User: Which surface does the binder cover? The target is a MalT-like TPR region domain-containing protein from Sphingobacterium: MGDSCMRHVEEHWQTLTLSANGAFEKGDWQQAMSLYNDALYRAEVLNDHIGDCVRLKIPFIQVFLISCNNLASMYQQLGKDDEGENMLKRSIHYLFHLIRRKQIDFVEIQSDLRAAIANYASFVQQSDEGDAKRRHLVEMVNEQLLENDLITTDQ

The starting design is a 69-residue minibinder: ESFKAFLFLTKEEIVKKAKKAIEKNPDIDDDIKKAVEKVLADIDDDDDDDGSDKVSVFLLFLLLIMIRR

A model of the two together, with the target as the first chain:
Amino acid sequence: MGDSCMRHVEEHWQTLTLSANGAFEKGDWQQAMSLYNDALYRAEVLNDHIGDCVRLKIPFIQVFLISCNNLASMYQQLGKDDEGENMLKRSIHYLFHLIRRKQIDFVEIQSDLRAAIANYASFVQQSDEGDAKRRHLVEMVNEQLLENDLITTDQ
Amino acid sequence: ESFKAFLFLTKEEIVKKAKKAIEKNPDIDDDIKKAVEKVLADIDDDDDDDGSDKVSVFLLFLLLIMIRR
Repeated sequence: MGDSCMRHVEEHWQTLTLSANGAFEKGDWQQAMSLYNDALYRAEVLNDHIGDCVRLKIPFIQVFLISCNNLASMYQQLGKDDEGENMLKRSIHYLFHLIRRKQIDFVEIQSDLRAAIANYASFVQQSDEGDAKRRHLVEMVNEQLLENDLITTDQ
Repeated sequence: ESFKAFLFLTKEEIVKKAKKAIEKNPDIDDDIKKAVEKVLADIDDDDDDDGSDKVSVFLLFLLLIMIRR
């Protein structure tokens, strides 16, 4: 994909996100949801062209995580807490997918991975099940670290 | 205090918070306490600036996420 085209995708993501935020603040949930989903699609296009994003310094992981977090907030607003939680958990799995596929190494993605985990922890904090959900998430993350040879079992 | 506030902590601040979390929560599962102490010991023993230090700090971050109420 050409450089101008990649820049237009990034700019369109910004415009859609700001418009969605405006609709969300006004309580237009249907329009906010539609615009956030359109923004997520642009984030996914950027993540289909990782090499171009790295060369152009487009923050494709941050863009994707913001879109996921915005949709999780929309799901929560609509009383669909399970869908929002699942969105954020899948975003964490996606980051480990990038590590497993050697698209980015752990050292370069670890701060984004912390952000994705913090987003999930904040999302589930409000429920009585929050402590258990955080424990299960940490267990899943440890399994992913082990599967990607970032830690060992001798500890 | 929010889990997102942990994103801005330095290595030294994460270590300090982990030590305090163990002290303030005496009913922490012994396995979790051992894991935190093991990671803290690993951080102290490293000569720094390789990827293992980043992994150890990341593990400590995970434990803070799990312990915090």

Advisor: It covers a largely helical face near the target's C-terminus, where hydrophobic F106, V107, I117, V138 and V141 lie among polar residues such as R114 and R134. The binder meets it mainly with helices 1 and 4. Every structure and outcome here is a model's prediction, with nothing measured in an assay.

User: The first trial is D50E/K54L, in binder helix 4. D50 has no steady contact, and K54 rests on target V107. Does predicted binding match, exceed or fall short of the start?

Advisor: It exceeds it, making this the running best. E50 stays free, while L54 packs against target F106, V107 and Q110. Leucine probably suits this greasy patch better than lysine, though the replacements are not tested separately.

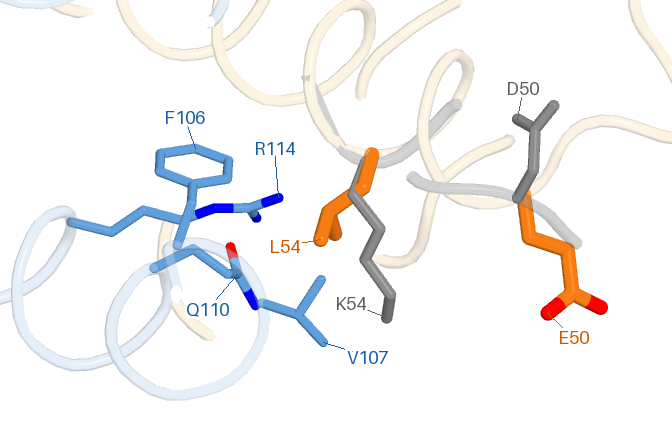
K54L and D50E near target F106, V107 and Q110, with old side chains gray, new ones orange and target residues blue. Here and below, any dashes link polar atoms that lie close in one sampled model; the description keeps to bonds found in a majority of the models.

User: Would A35R/G51Q, in helices 3 and 4, be a predicted gain or loss? Neither old residue touches the target steadily.

Advisor: A gain, and both are carried forward. R35 grazes target N142, and Q51 packs on target V107. Glutamine may add coverage and steady the helix more than glycine does.

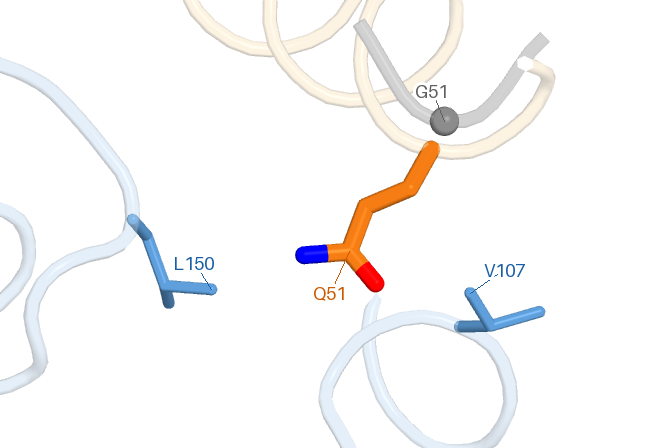
G51Q beside target V107 and L150.

User: Binder L62 sits on target I117, V138 and V141, and the backbone of loop residue R68 hydrogen-bonds to target R134. Which way does L62Q/R68K push predicted binding?

Advisor: Sharply downward, with no reliable pose. Lysine keeps the same backbone, so the likelier cause is a polar amide on a hydrophobic patch.

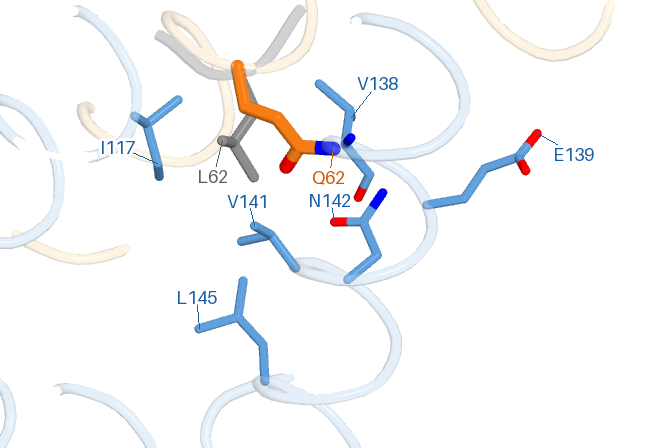
L62Q overlaid on the earlier pose, near target I117, V138 and V141.

User: In helix 1, F3 packs against target A118, A121, S122, Q125 and R134, while binder R35 grazes N142. How does F3K/R35E compare with the running best?

Advisor: Predicted binding falls far short. Neither new residue holds a contact, and binder L7 leaves target R114. Losing the ring's broad surface is a plausible cause, and E35 may also be repelled by target E139.

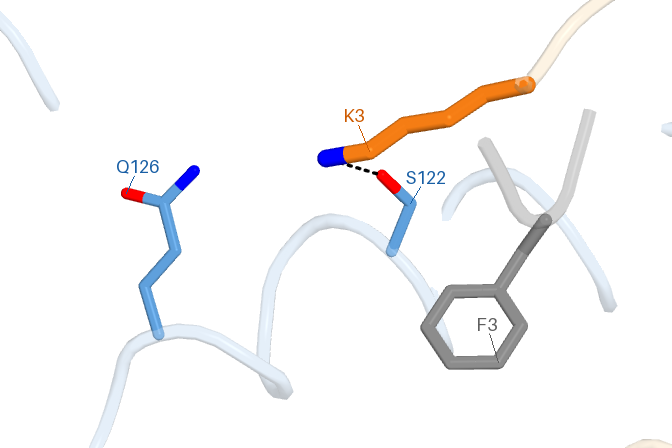
F3K near target S122 and Q126, with the old binder overlaid on the new pose.

User: Is E1Y/F3L a predicted gain or loss? Terminal E1 brushes target Q125, and F3 lies against the A118 to Q125 stretch and R134.

Advisor: A large loss. L3 finds no steady contact, and Y1 grazes target I66, suggesting that this end of the binder shifts. Hydrophobicity alone may not suffice at position 3.

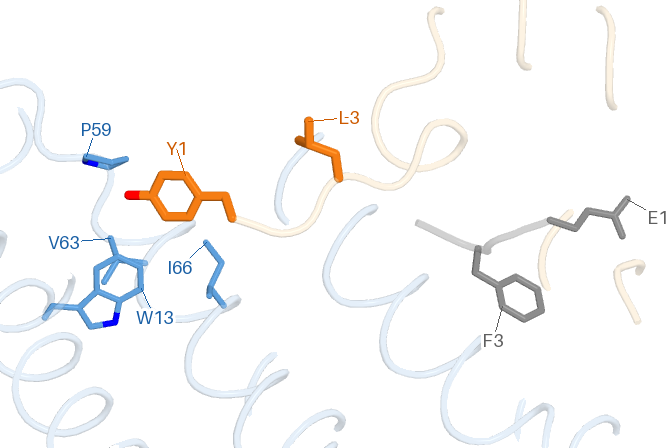
F3L and E1Y near target W13, V63 and I66, with the old binder overlaid on the new pose.

User: Binder K4 touches target N119, and F58 in helix 4 nestles among target F106, L113, R114, I117, V141 and L145. Where does K4N/F58Q move predicted binding?

Advisor: Far down, and the model cannot place the binder confidently. Glutamine probably fills that mostly nonpolar pocket poorly, although K4N may contribute.

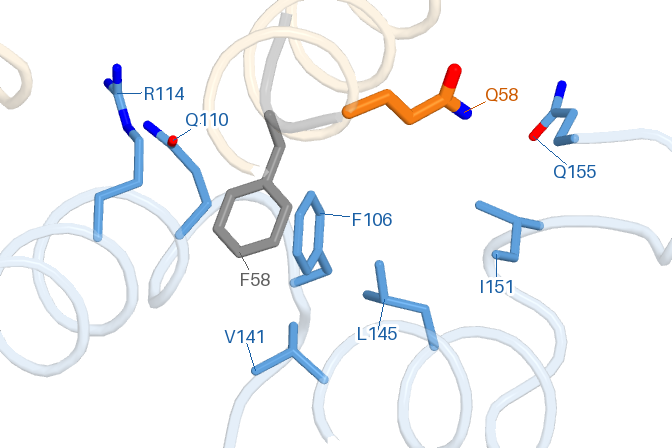
F58Q overlaid on the earlier pose, near target F106, V141 and L145.

User: F3T/K4Y replaces the ring beside target A121 and the lysine on target N119. Does it keep the running best's predicted binding?

Advisor: It falls short. Y4 packs on target A118, N119 and S122 and hydrogen-bonds to N119, but T3 only skims S122 and Q125, and binder I65 loses target I117. The new ring apparently cannot make up for the old one.

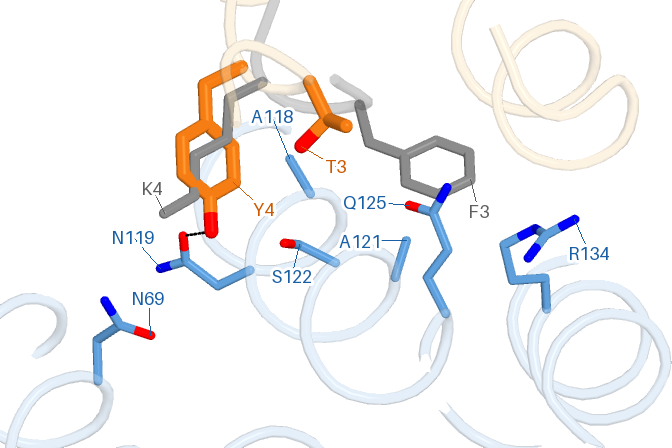
F3T and K4Y along target A118, N119, S122 and Q125.

User: Would F3Y/L7M be a predicted gain or loss? F3 reaches from target A118 to R134, and L7, also in helix 1, covers target R114, A115 and A118.

Advisor: A loss. M7 keeps leucine's partners, and Y3 keeps most of phenylalanine's while hydrogen-bonding to target R134. Binder R68 loses its own bond to R134, so the hydroxyl may be competing with it.

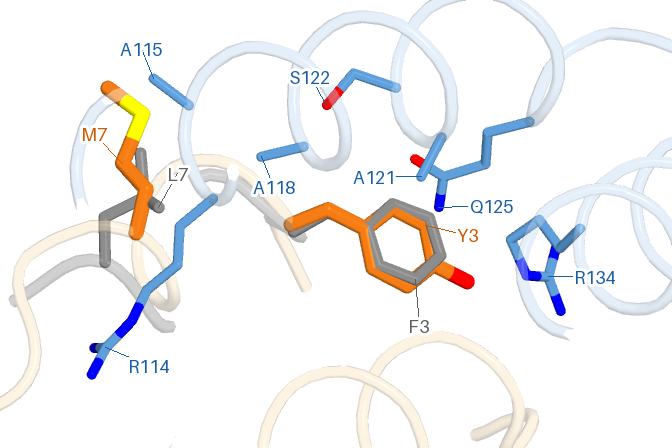
F3Y and L7M beside target R114, A118 and R134.

User: With the same residues and contacts at stake, which way does F3M/L7A push predicted binding?

Advisor: It stays about level, and the running best stands. M3 packs on target A121, S122 and R134, while the backbones of binder A7 and L9 hydrogen-bond to target R114. Flexible methionine may stand in for the ring, or the replacements may offset each other.

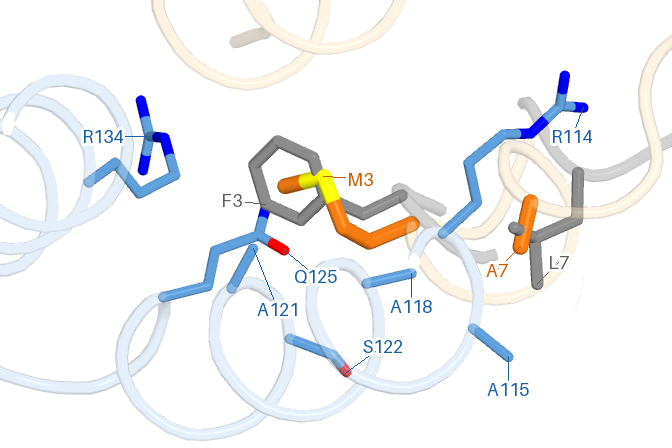
F3M and L7A beside target R114, A121 and R134.

User: K38 in helix 3 brushes target D154, and L62 covers target I117, V138 and V141. Does K38Y/L62E match, exceed or fall short of the running best?

Advisor: It is predicted to fall far short, with no dependable pose. Burying a charge is costly, and the glutamine result also suggests that position 62 needs a nonpolar side chain.

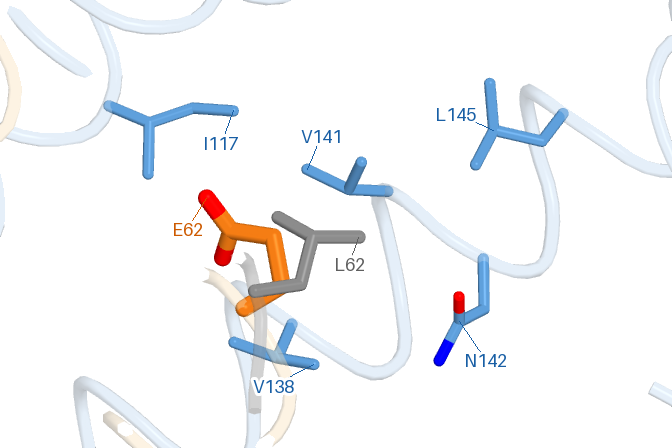
L62E overlaid on the earlier pose, near target I117, V138 and V141.

User: In helix 4, F61 packs on target R114 and I117. I65 packs on target I117 and A121, its backbone bonding to R134. Is F61D/I65E a predicted gain or loss?

Advisor: A large loss, again without a trustworthy pose. Despite the nearby arginines, acids probably make poor replacements for the hydrophobic cover over I117.

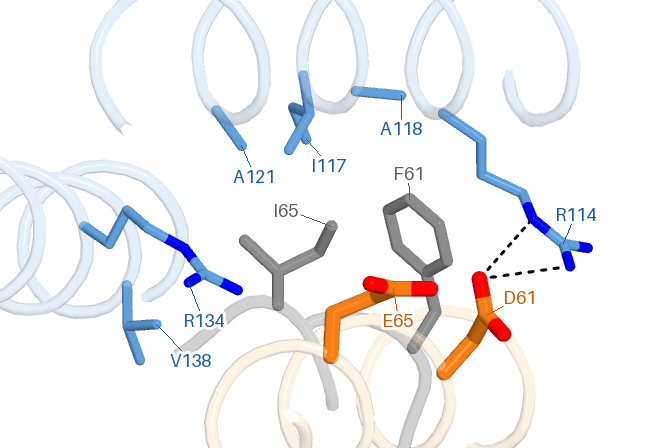
F61D and I65E near target R114, I117 and R134.

User: K4 touches target N119, and I14 in helix 2 grazes target R114. In which direction does K4Q/I14L push predicted binding?

Advisor: Upward, giving a new running best. Q4 hydrogen-bonds to target N119, S122 and the backbone of A118, and binder R35 forms a salt bridge with target E139. L14 still only grazes R114, so the amide's fit to this polar edge is the likelier explanation.

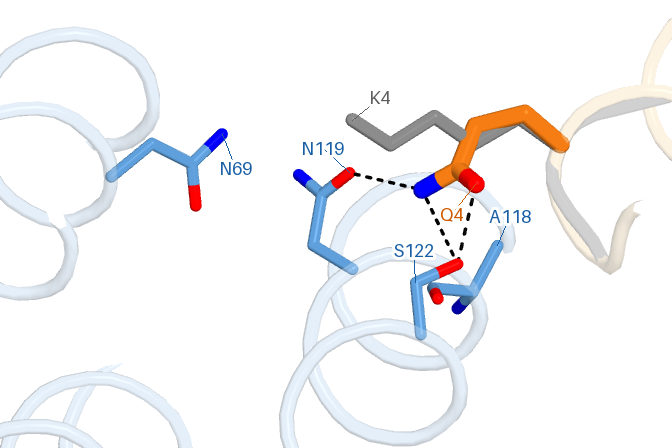
K4Q beside target A118, N119 and S122.

User: K38 brushes target D154, and F58 fills the pocket lined by target F106, I117 and V141. How does K38M/F58Y compare in predicted binding?

Advisor: It falls far short. M38 has no steady partner. Y58 picks up target Q110 but loses I117 and V141, and binder V55 leaves target F106. The pocket seems to resist even an added hydroxyl.

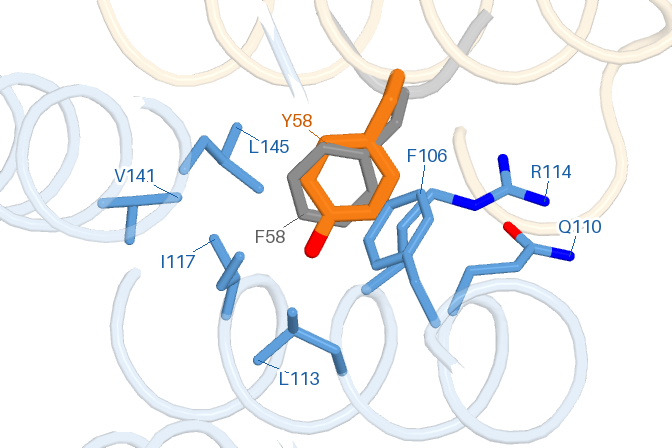
F58Y among target F106, Q110, I117 and V141.

User: Would V55M/I65Y be a predicted gain or loss? In helix 4, V55 touches target F106, while I65 sits on I117 and A121 and bonds to R134.

Advisor: A large loss. M55 adds target L150 and I151, and Y65 adds L137 and V138, but the backbone bond from position 65 disappears and binder L54 leaves target Q110. Extra bulk may unseat the helix.

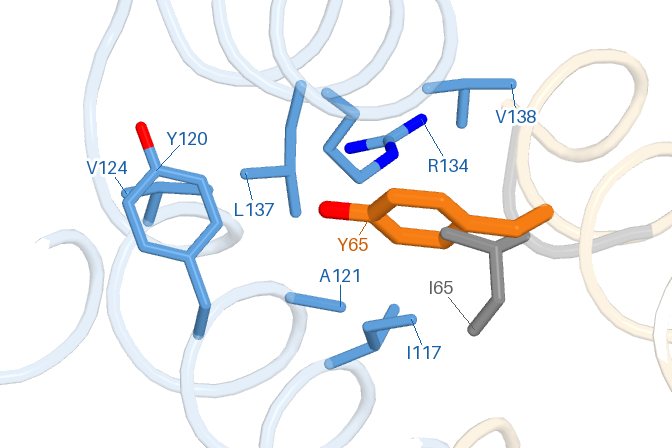
I65Y among target I117, A121, R134 and L137.

User: L54 lies on target V107 and Q110, and I65 on I117 and A121. Where does L54Y/I65W move predicted binding?

Advisor: Steeply downward. Y54 adds target F106, and W65 reaches Y120, L137 and V138. Yet position 65 again loses its backbone bond, and binder F3 loses target Q125 and R134. A big ring here may crowd out existing contacts.

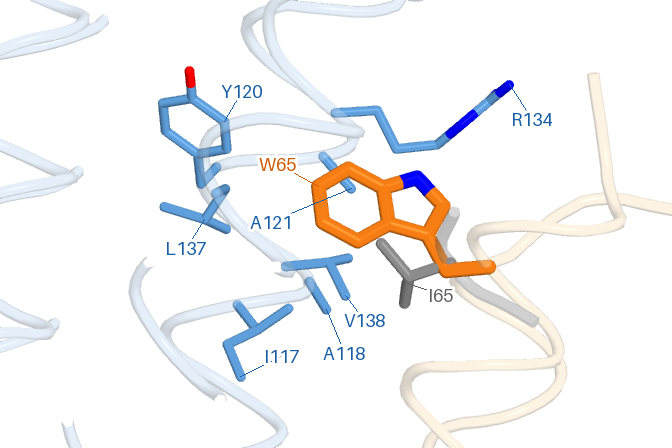
I65W among target I117, Y120, R134 and L137.

User: In helix 1, F6 has no steady contact, and L7 covers target R114, A115 and A118. Does F6M/L7A match, exceed or fall short of the running best?

Advisor: It is predicted to exceed it, and both replacements are kept. M6 grazes target R114, and the backbones of binder A7 and L9 hydrogen-bond to it, although Q4 loses its bond to target A118. Alanine may let the backbone approach, but the L9 bond also appears in weaker variants, so it cannot be the whole explanation.

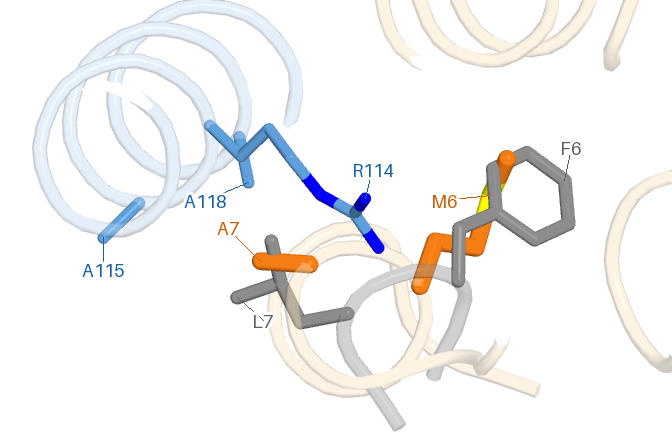
L7A and F6M beside target R114, A115 and A118.

User: Which design is best overall?

Advisor: This last one, carrying K4Q/F6M/L7A/I14L/A35R/D50E/G51Q/K54L. It has a confidently modelled interface and far better predicted binding than the start: ESFQAMAFLTKEELVKKAKKAIEKNPDIDDDIKKRVEKVLADIDDDDDDEQSDLVSVFLLFLLLIMIRR

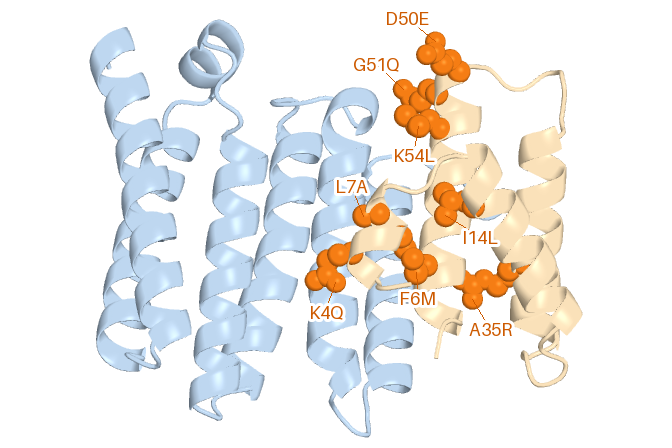
The whole final complex, target pale blue and binder pale orange, with side chains that differ from the start as orange spheres.

User: What does this target want from a binder?

Advisor: The predictions favor a hydrophobic face on binder helix 4: F58 in the pocket, F61, L62 and I65 around target I117, and L54 on target V107. In helix 1 they favor phenylalanine at 3, with methionine possibly tolerated, glutamine at 4 near target S122, and alanine at 7 with its backbone bonded to target R114. At the edges, binder Q51 covers target V107 and binder R35 pairs with target E139.

They disfavor polar or charged side chains at binder positions 58, 61, 62 and 65, tyrosine at 3 or 58, and large rings at 65, even when these add contacts. Since the replacements come in pairs, each single-position preference remains an inference.